# Fitting a minibinder to FabZ

How can a small protein cover an oily surface without leaving the polar groups within it buried and unpaired? This site on 3-hydroxyacyl-[acyl-carrier-protein] dehydratase FabZ, an enzyme of bacterial fatty acid synthesis, mixes aromatic and aliphatic side chains with accessible backbone and a histidine. An 89-residue minibinder meets it mainly through two helices.

Target sequence: MSTEKINFDIHKILTLLPHRYPILLVDRVLELEPHKAIKALKNVTVNEPFFTGHFPKRPVMPGVLIIEALAQAAALLTFAEAQPKDPENTLYYFVGIDNARFKRVVEPGDQLILNVTFERYIRGIWKFKAVAEVDGKVAAEAELMCTVKTADAAP

Starting binder: GSYEVEVVFDPKTNRLEILTPVEDPNLKLHIQFYIKEMLIYVKNGLLSPDEFVRAVEEFFKLFGLRVEVKLEERDGNYVVTLRFRDSSQ

Here is the predicted structure of the unmutated complex.
């Protein structure tokens, strides 16, 4: 590799995100530029739990789960730069989604590339541009607004 | 307890409206996007009402939520009732 970009595997992802099976939707971070951008990966297989009801004869990844994967990539970009002091009690919320578009179906055998770029942070709200691609073609895109909250009550 | 969400979808405009309060913003977004996607499949004949009910139940099960789903047609709109059951107390 001729670049200095950060990458990391599932073991690091598990330290940064609380999500687990069946709703952890990021397998690997391919590139991360602190304060700027992340490229992450979800392998979409025939054995994904979300295909059971969507659809038995026509497995298509639900569009909302593509957005969820993009949000998890955005959270990784946020947390990798400033790892939360209490990650088990730190919650990453959607505040809003703008300009969501679904351009191609995502199916078993697809490698879903999650590209998220930081745009701005104002008063506790992060805004990102997010694009999911398969084979270099856009499958979904959206603008994400997210916030982080820590639970007040400690055990 | 139990907790109920009512959703109305206009198939002419593809507008979806959640009629009841949803406190969890992530749940609200999941309802807004997933239910709309599934109702577009129903209106286009790609998904039967029974298949819709089962798919929505399986979807929320991914998030550890049990839901009873009812799909109705009312005055040219689709009406979906989602009754979330949390009896694990």
């Amino acid at each position: 590799m001729s670049t200095e970009k950060i990458n990391f595997d599932i073991h690091k992802i598990l330290t940064l995100l609380p999500h687990r099976y069946p709703i952890l939707l990021v397998d690997r971070v391919l590139e991360l530029e602190p304060h700027k951008a992340i490229k992450a990966l979800k392998n979409v297989t025939v054995n994904e739990p979300f295909f059971t009801g969507h659809f038995p004869k026509r497995p298509v990844m639900p569009g909302v789960l593509i957005i969820e994967a993009l949000a998890q990539a955005a959270a990784l970009l946020t947390f990798a730069e400033a790892q939360p002091k209490d990650p088990e009690n730190t919650l990453y919320y959607f505040v809003g989604i703008d300009n969501a578009r679904f351009k191609r179906v995502v199916e078993p055998g697809d490698q879903l590339i999650l590209n998220v770029t930081f745009e701005r942070y104002i008063r506790g709200i992060w805004k990102f541009k997010a694009v999911a691609e398969v084979d270099g073609k856009v499958a979904a895109e959206a603008e994400l607004m997210c916030t982080v909250k820590t639970a007040d009550a400690a055990p | 307890g139990s907790y109920e969400v009512e959703v109305v979808f206009d198939p002419k405009t593809n507008r979806l409206e959640i009629l009841t309060p949803v406190e969890d913003p992530n749940l609200k977004l999941h309802i807004q996007f997933y239910i709309k996607e599934m109702l577009i499949y129903v209106k286009n004949g790609l998904l039967s009402p029974d298949e819709f009910v089962r798919a929505v139940e399986e979807f929320f099960k991914l998030f550890g939520l049990r839901v009873e789903v009812k799909l109705e047609e009312r005055d040219g709109n689709y009406v979906v009732t989602l009754r979330f059951r949390d009896s694990s107390q």

All structures and binding outcomes here are predictions of interface quality, untested by experiment. Each variant is compared with its parent, the best design so far.

## Helix 1 along the target's strand and loop

What happens with N26→H, given that binder N26 hydrogen-bonds to the backbone of target F94?

Result: Computed binding is about the same, and the parent stays. H26 rests against F94 without the hydrogen bond, which suggests that another contact can stand in for that bond.

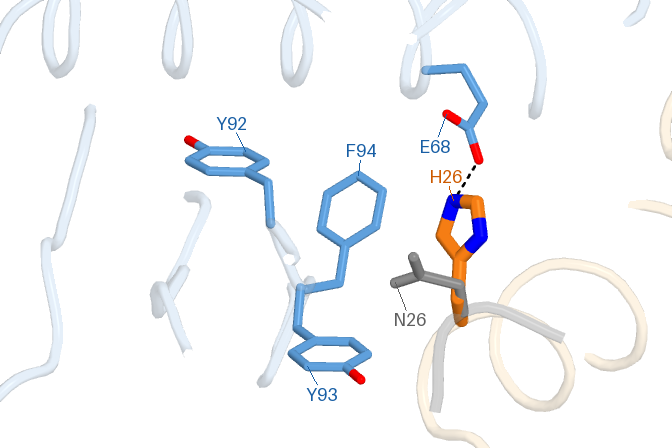
N26→H near target E68, Y92, Y93 and F94, with the old side chain gray, the new one orange and target residues blue. In every panel, a dashed line is a polar contact in that particular model; only those that persist from model to model count as bonds in the text.

Binder E37 hydrogen-bonds to the backbone of target G63. How does E37→T fare?

Result: Computed binding goes down sharply, so E37 stays. The variant has no reliable modelled pose. Threonine may be too short to reach G63, but there are no trustworthy contacts to confirm this.

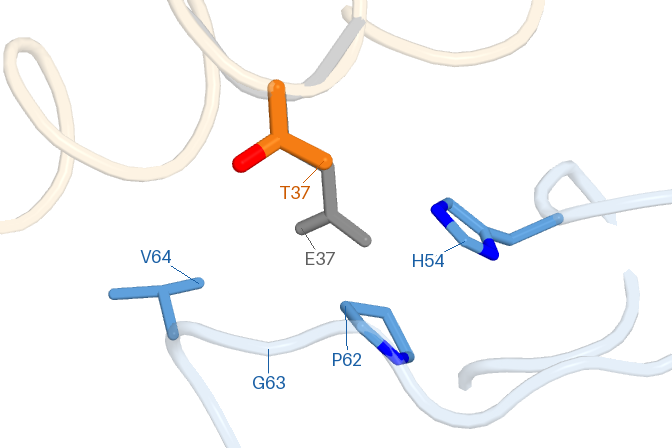
E37→T, overlaid on the parent's pose, with target H54, P62, G63 and V64.

What does E37→I do, putting a hydrocarbon in place of the same partner of target G63?

Result: It comes out far behind in the prediction and is dropped. Again the binder cannot be placed with confidence. A plausible cause is that isoleucine's side chain cannot accept a hydrogen bond.

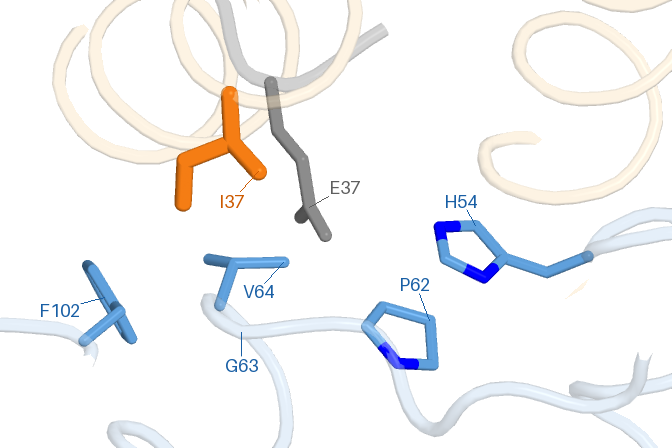
E37→I with target H54, P62, G63, V64 and F102.

Binder P25 lies against target Y93. What follows from P25→A?

Result: The edit is predicted to be harmless, but brings no gain and is not kept. A25 only grazes target F94, so the proline's contact with Y93 appears dispensable.

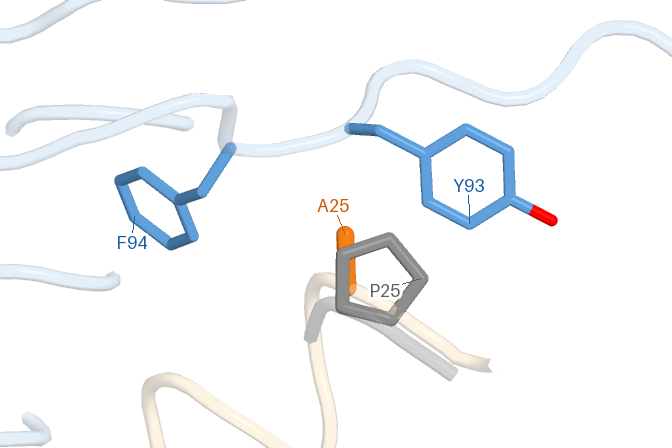
P25→A beside target Y93 and F94.

Binder F33 sits among target V64, I97, A100 and F102. What is the effect of adding a hydroxyl with F33→Y?

Result: The variant comes out level in the prediction, and F33 stays. Y33 has the same neighbours, while binder E58 loses contact with target G53. The shared aromatic ring probably does the work in this nonpolar patch.

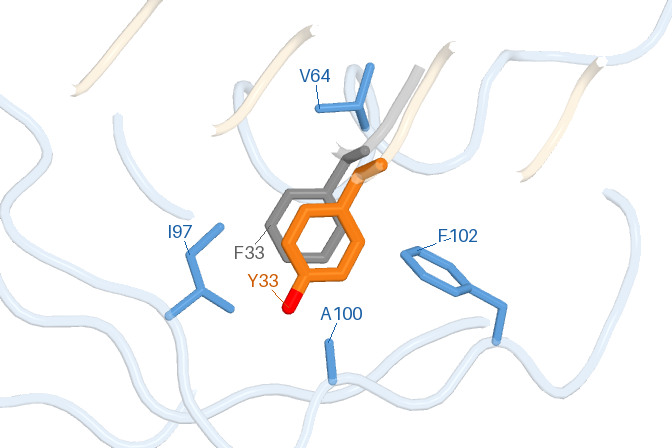
F33→Y among target V64, I97, A100 and F102.

What if N26→I makes the binder's partner for the target F94 backbone nonpolar?

Result: This is predicted to weaken binding greatly, and the parent stands. I26 finds no lasting contact, and binder E58 loses touch with target G53. Since histidine manages without the hydrogen bond, the likelier trouble is isoleucine's branched shape or its lack of polarity.

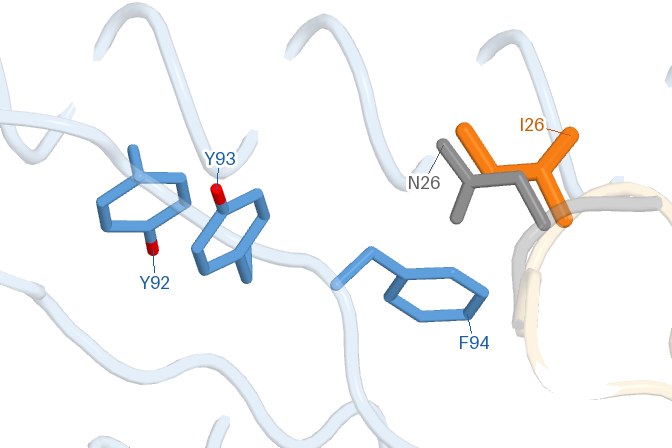
N26→I near target Y92, Y93 and F94.

Binder L29 touches target F94 and I97. Does moving its branch point with L29→I matter?

Result: Computed binding goes up, and this variant becomes the parent. I29 touches the same residues, and binder N26 now also meets target Y93. The new shape may seat this end of the helix more snugly against the strand.

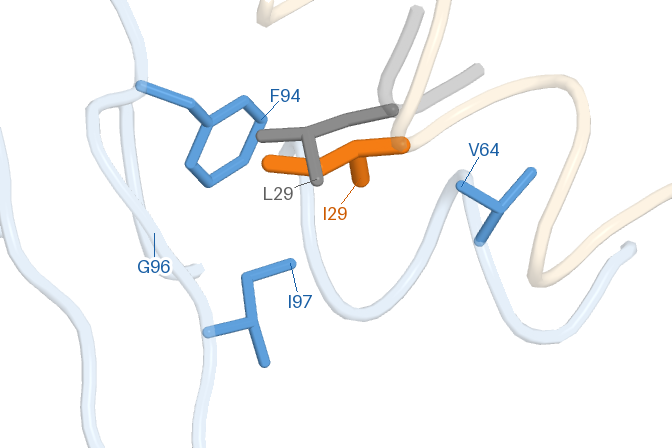
L29→I with target V64, F94, G96 and I97.

In this parent, binder E37 touches target P62 as well as bonding to the G63 backbone. What does reversing its charge with E37→K do?

Result: It is predicted to impair binding severely and is discarded. K37 has no stable partner, binder N26 loses target Y93, and a hydrogen bond from binder H30 to target E68 disappears. Lysine donates hydrogen bonds, whereas the backbone at G63 probably needs an acceptor.

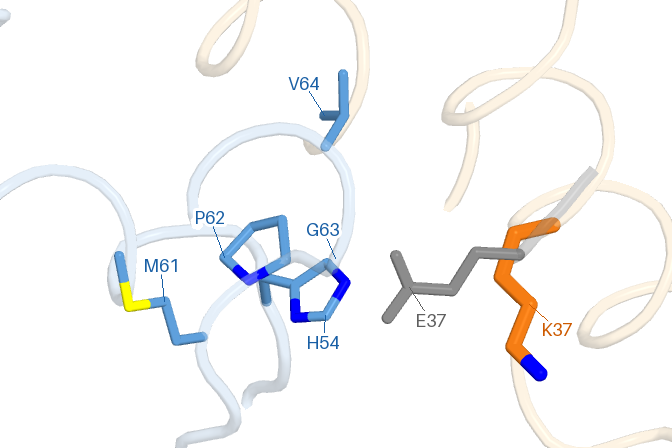
E37→K with target H54, M61, P62, G63 and V64.

Binder N26 now contacts both target Y93 and the F94 backbone. How does the acidic edit N26→D compare?

Result: Computed binding holds steady, and N26 stays. D26 preserves the contact and the hydrogen bond, probably because it offers a similarly placed oxygen on a side chain of similar size.

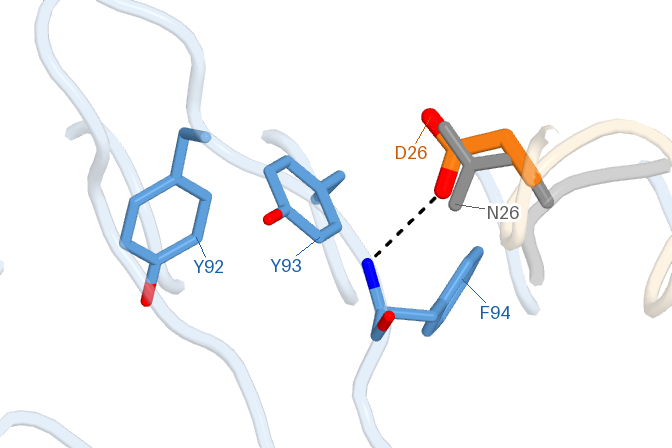
N26→D beside target Y92, Y93 and F94.

E37→D keeps the charge but shortens the binder side chain that meets target P62 and G63. What is the outcome?

Result: The variant comes out behind in the prediction and is set aside. D37 loses both contacts and only brushes target H54. Charge alone seems insufficient without glutamate's reach.

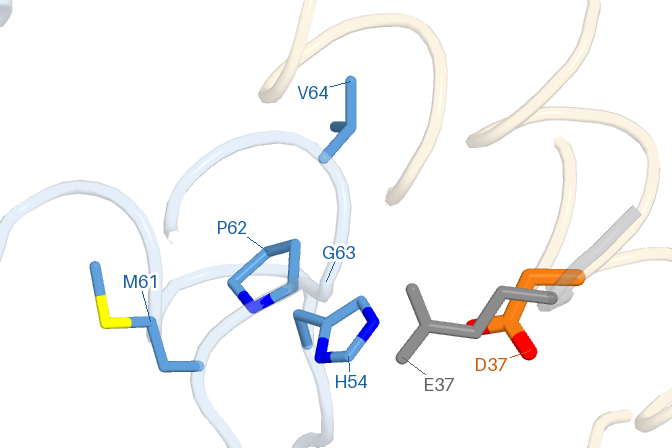
E37→D with target H54, M61, P62, G63 and V64.

## Around target H54 and the rim of the interface

Binder M38 lies against target H54 and F55. What comes of M38→L?

Result: The edit is predicted to strengthen binding and is carried forward. L38 contacts only F55, while binder E58 gains a hydrogen bond to target T52. The less flexible leucine may let the binder settle better against this loop.

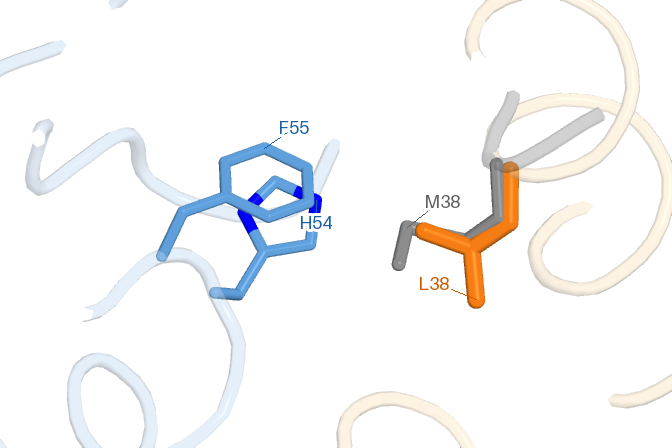
M38→L beside target H54 and F55.

The ring of binder Y34 meets target H54, P62 and V64. How does Y34→R change things?

Result: Computed binding goes down, so Y34 stays. R34 keeps those neighbours and adds a hydrogen bond to H54, but binder E58 loses its bond to target T52. That loss, or the cost of placing a charge beside nonpolar residues, may outweigh the new bond.

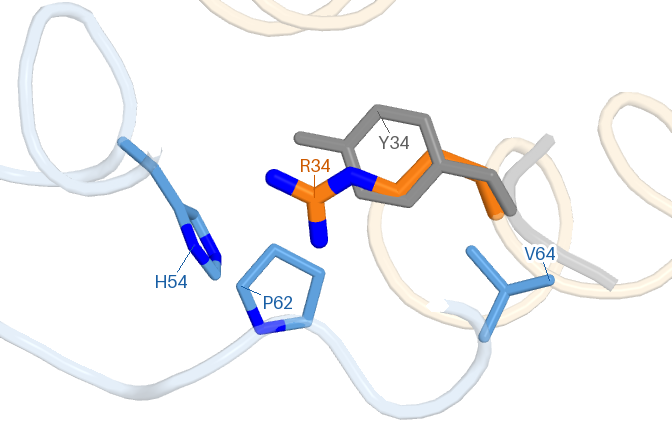
Y34→R with target H54, P62 and V64.

Binder L46, in a loop, and E51, in helix 2, make no persistent contact with the target. What do L46→E and E51→G do together?

Result: The pair comes out ahead in the prediction, and both edits enter the parent. Neither new residue engages the target, and binder F63 loses contact with target L65. The contacts do not explain the gain, and neither edit can be credited alone.

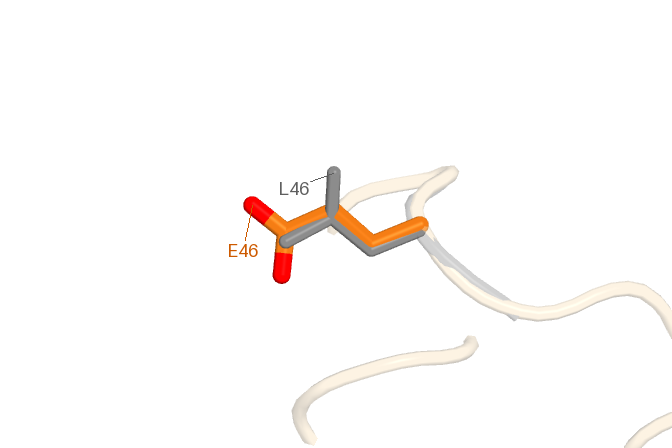
L46→E, with no target residue near enough to be drawn.

Binder E37 now hydrogen-bonds to target H54 as well as the G63 backbone. What happens when E37→N substitutes a neutral amide?

Result: The edit is predicted to be harmful and is not kept. N37 holds no steady contact. Binder R54 gains a contact with target P56, but binder N26 and H30 lose their hydrogen bonds to target F94 and E68, respectively. Asparagine is probably too short, and losing this anchor may shift the helix.

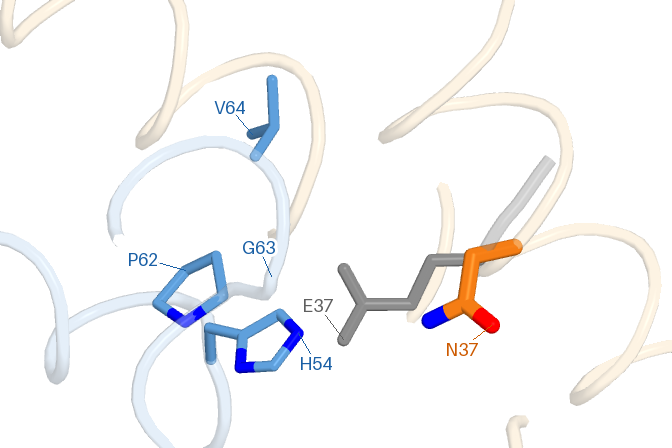
E37→N with target H54, P62, G63 and V64.

What does Y34→F do by removing the hydroxyl from the binder ring beside target H54, P62 and V64?

Result: Predicted binding is essentially unchanged, and the parent stays. F34 touches the same residues, suggesting that the ring matters more than its hydroxyl.

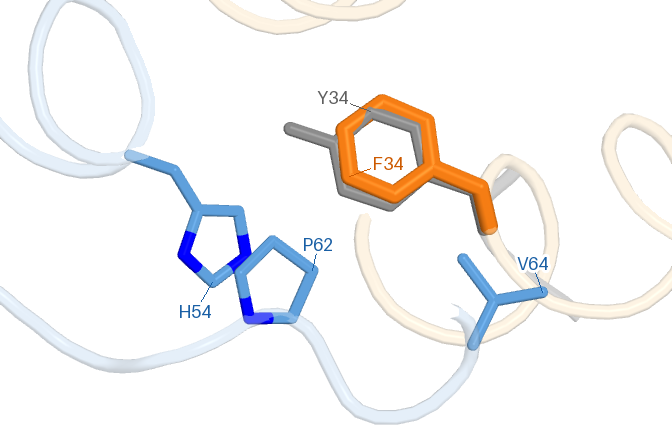
Y34→F with target H54, P62 and V64.

## The whole interface

The best design carries L29→I, M38→L, L46→E and E51→G. It comes out far ahead of the starting binder in the prediction, and its interface is modelled with confidence.

Final binder: GSYEVEVVFDPKTNRLEILTPVEDPNLKIHIQFYIKELLIYVKNGELSPDGFVRAVEEFFKLFGLRVEVKLEERDGNYVVTLRFRDSSQ

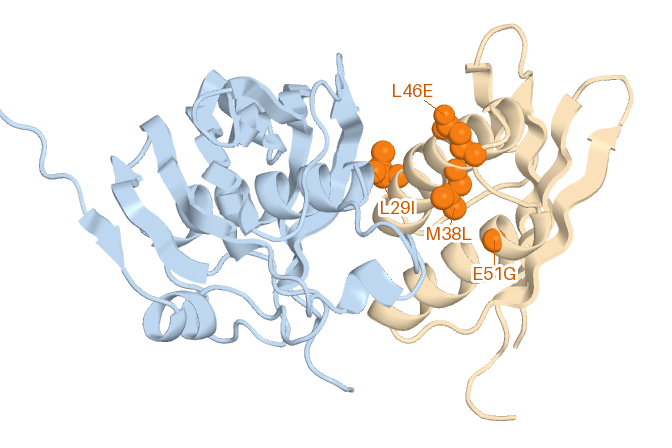
The final complex, with the target pale blue, the binder pale orange and side chains that differ from the start as orange spheres.

The predictions favor glutamate at binder position 37 most clearly. It combines length with hydrogen-bond acceptors, reaching target H54 and the G63 backbone. At binder position 26, beside target F94, they favor a polar residue, with asparagine, aspartate and histidine each serving.

Around these polar contacts, the predictions favor well-fitted nonpolar side chains: isoleucine at binder position 29 against target F94 and I97, leucine at 38 against target F55, and either phenylalanine or tyrosine at 33 and 34, around target V64.

Other modelled contacts remain untested by edits. Binder Y41 and L47 flank target F55, while binder F59, L62 and F63 cover the oily surface that includes target I23, F50 and L65. Binder H30 hydrogen-bonds to target E68, and binder R54 and E58 to target T52.

In the binder, the predictions argue against shortening E37, making it nonpolar or reversing its charge. They also disfavor a branched hydrocarbon such as isoleucine at 26, and arginine in place of the ring at 34, even though it adds a hydrogen bond.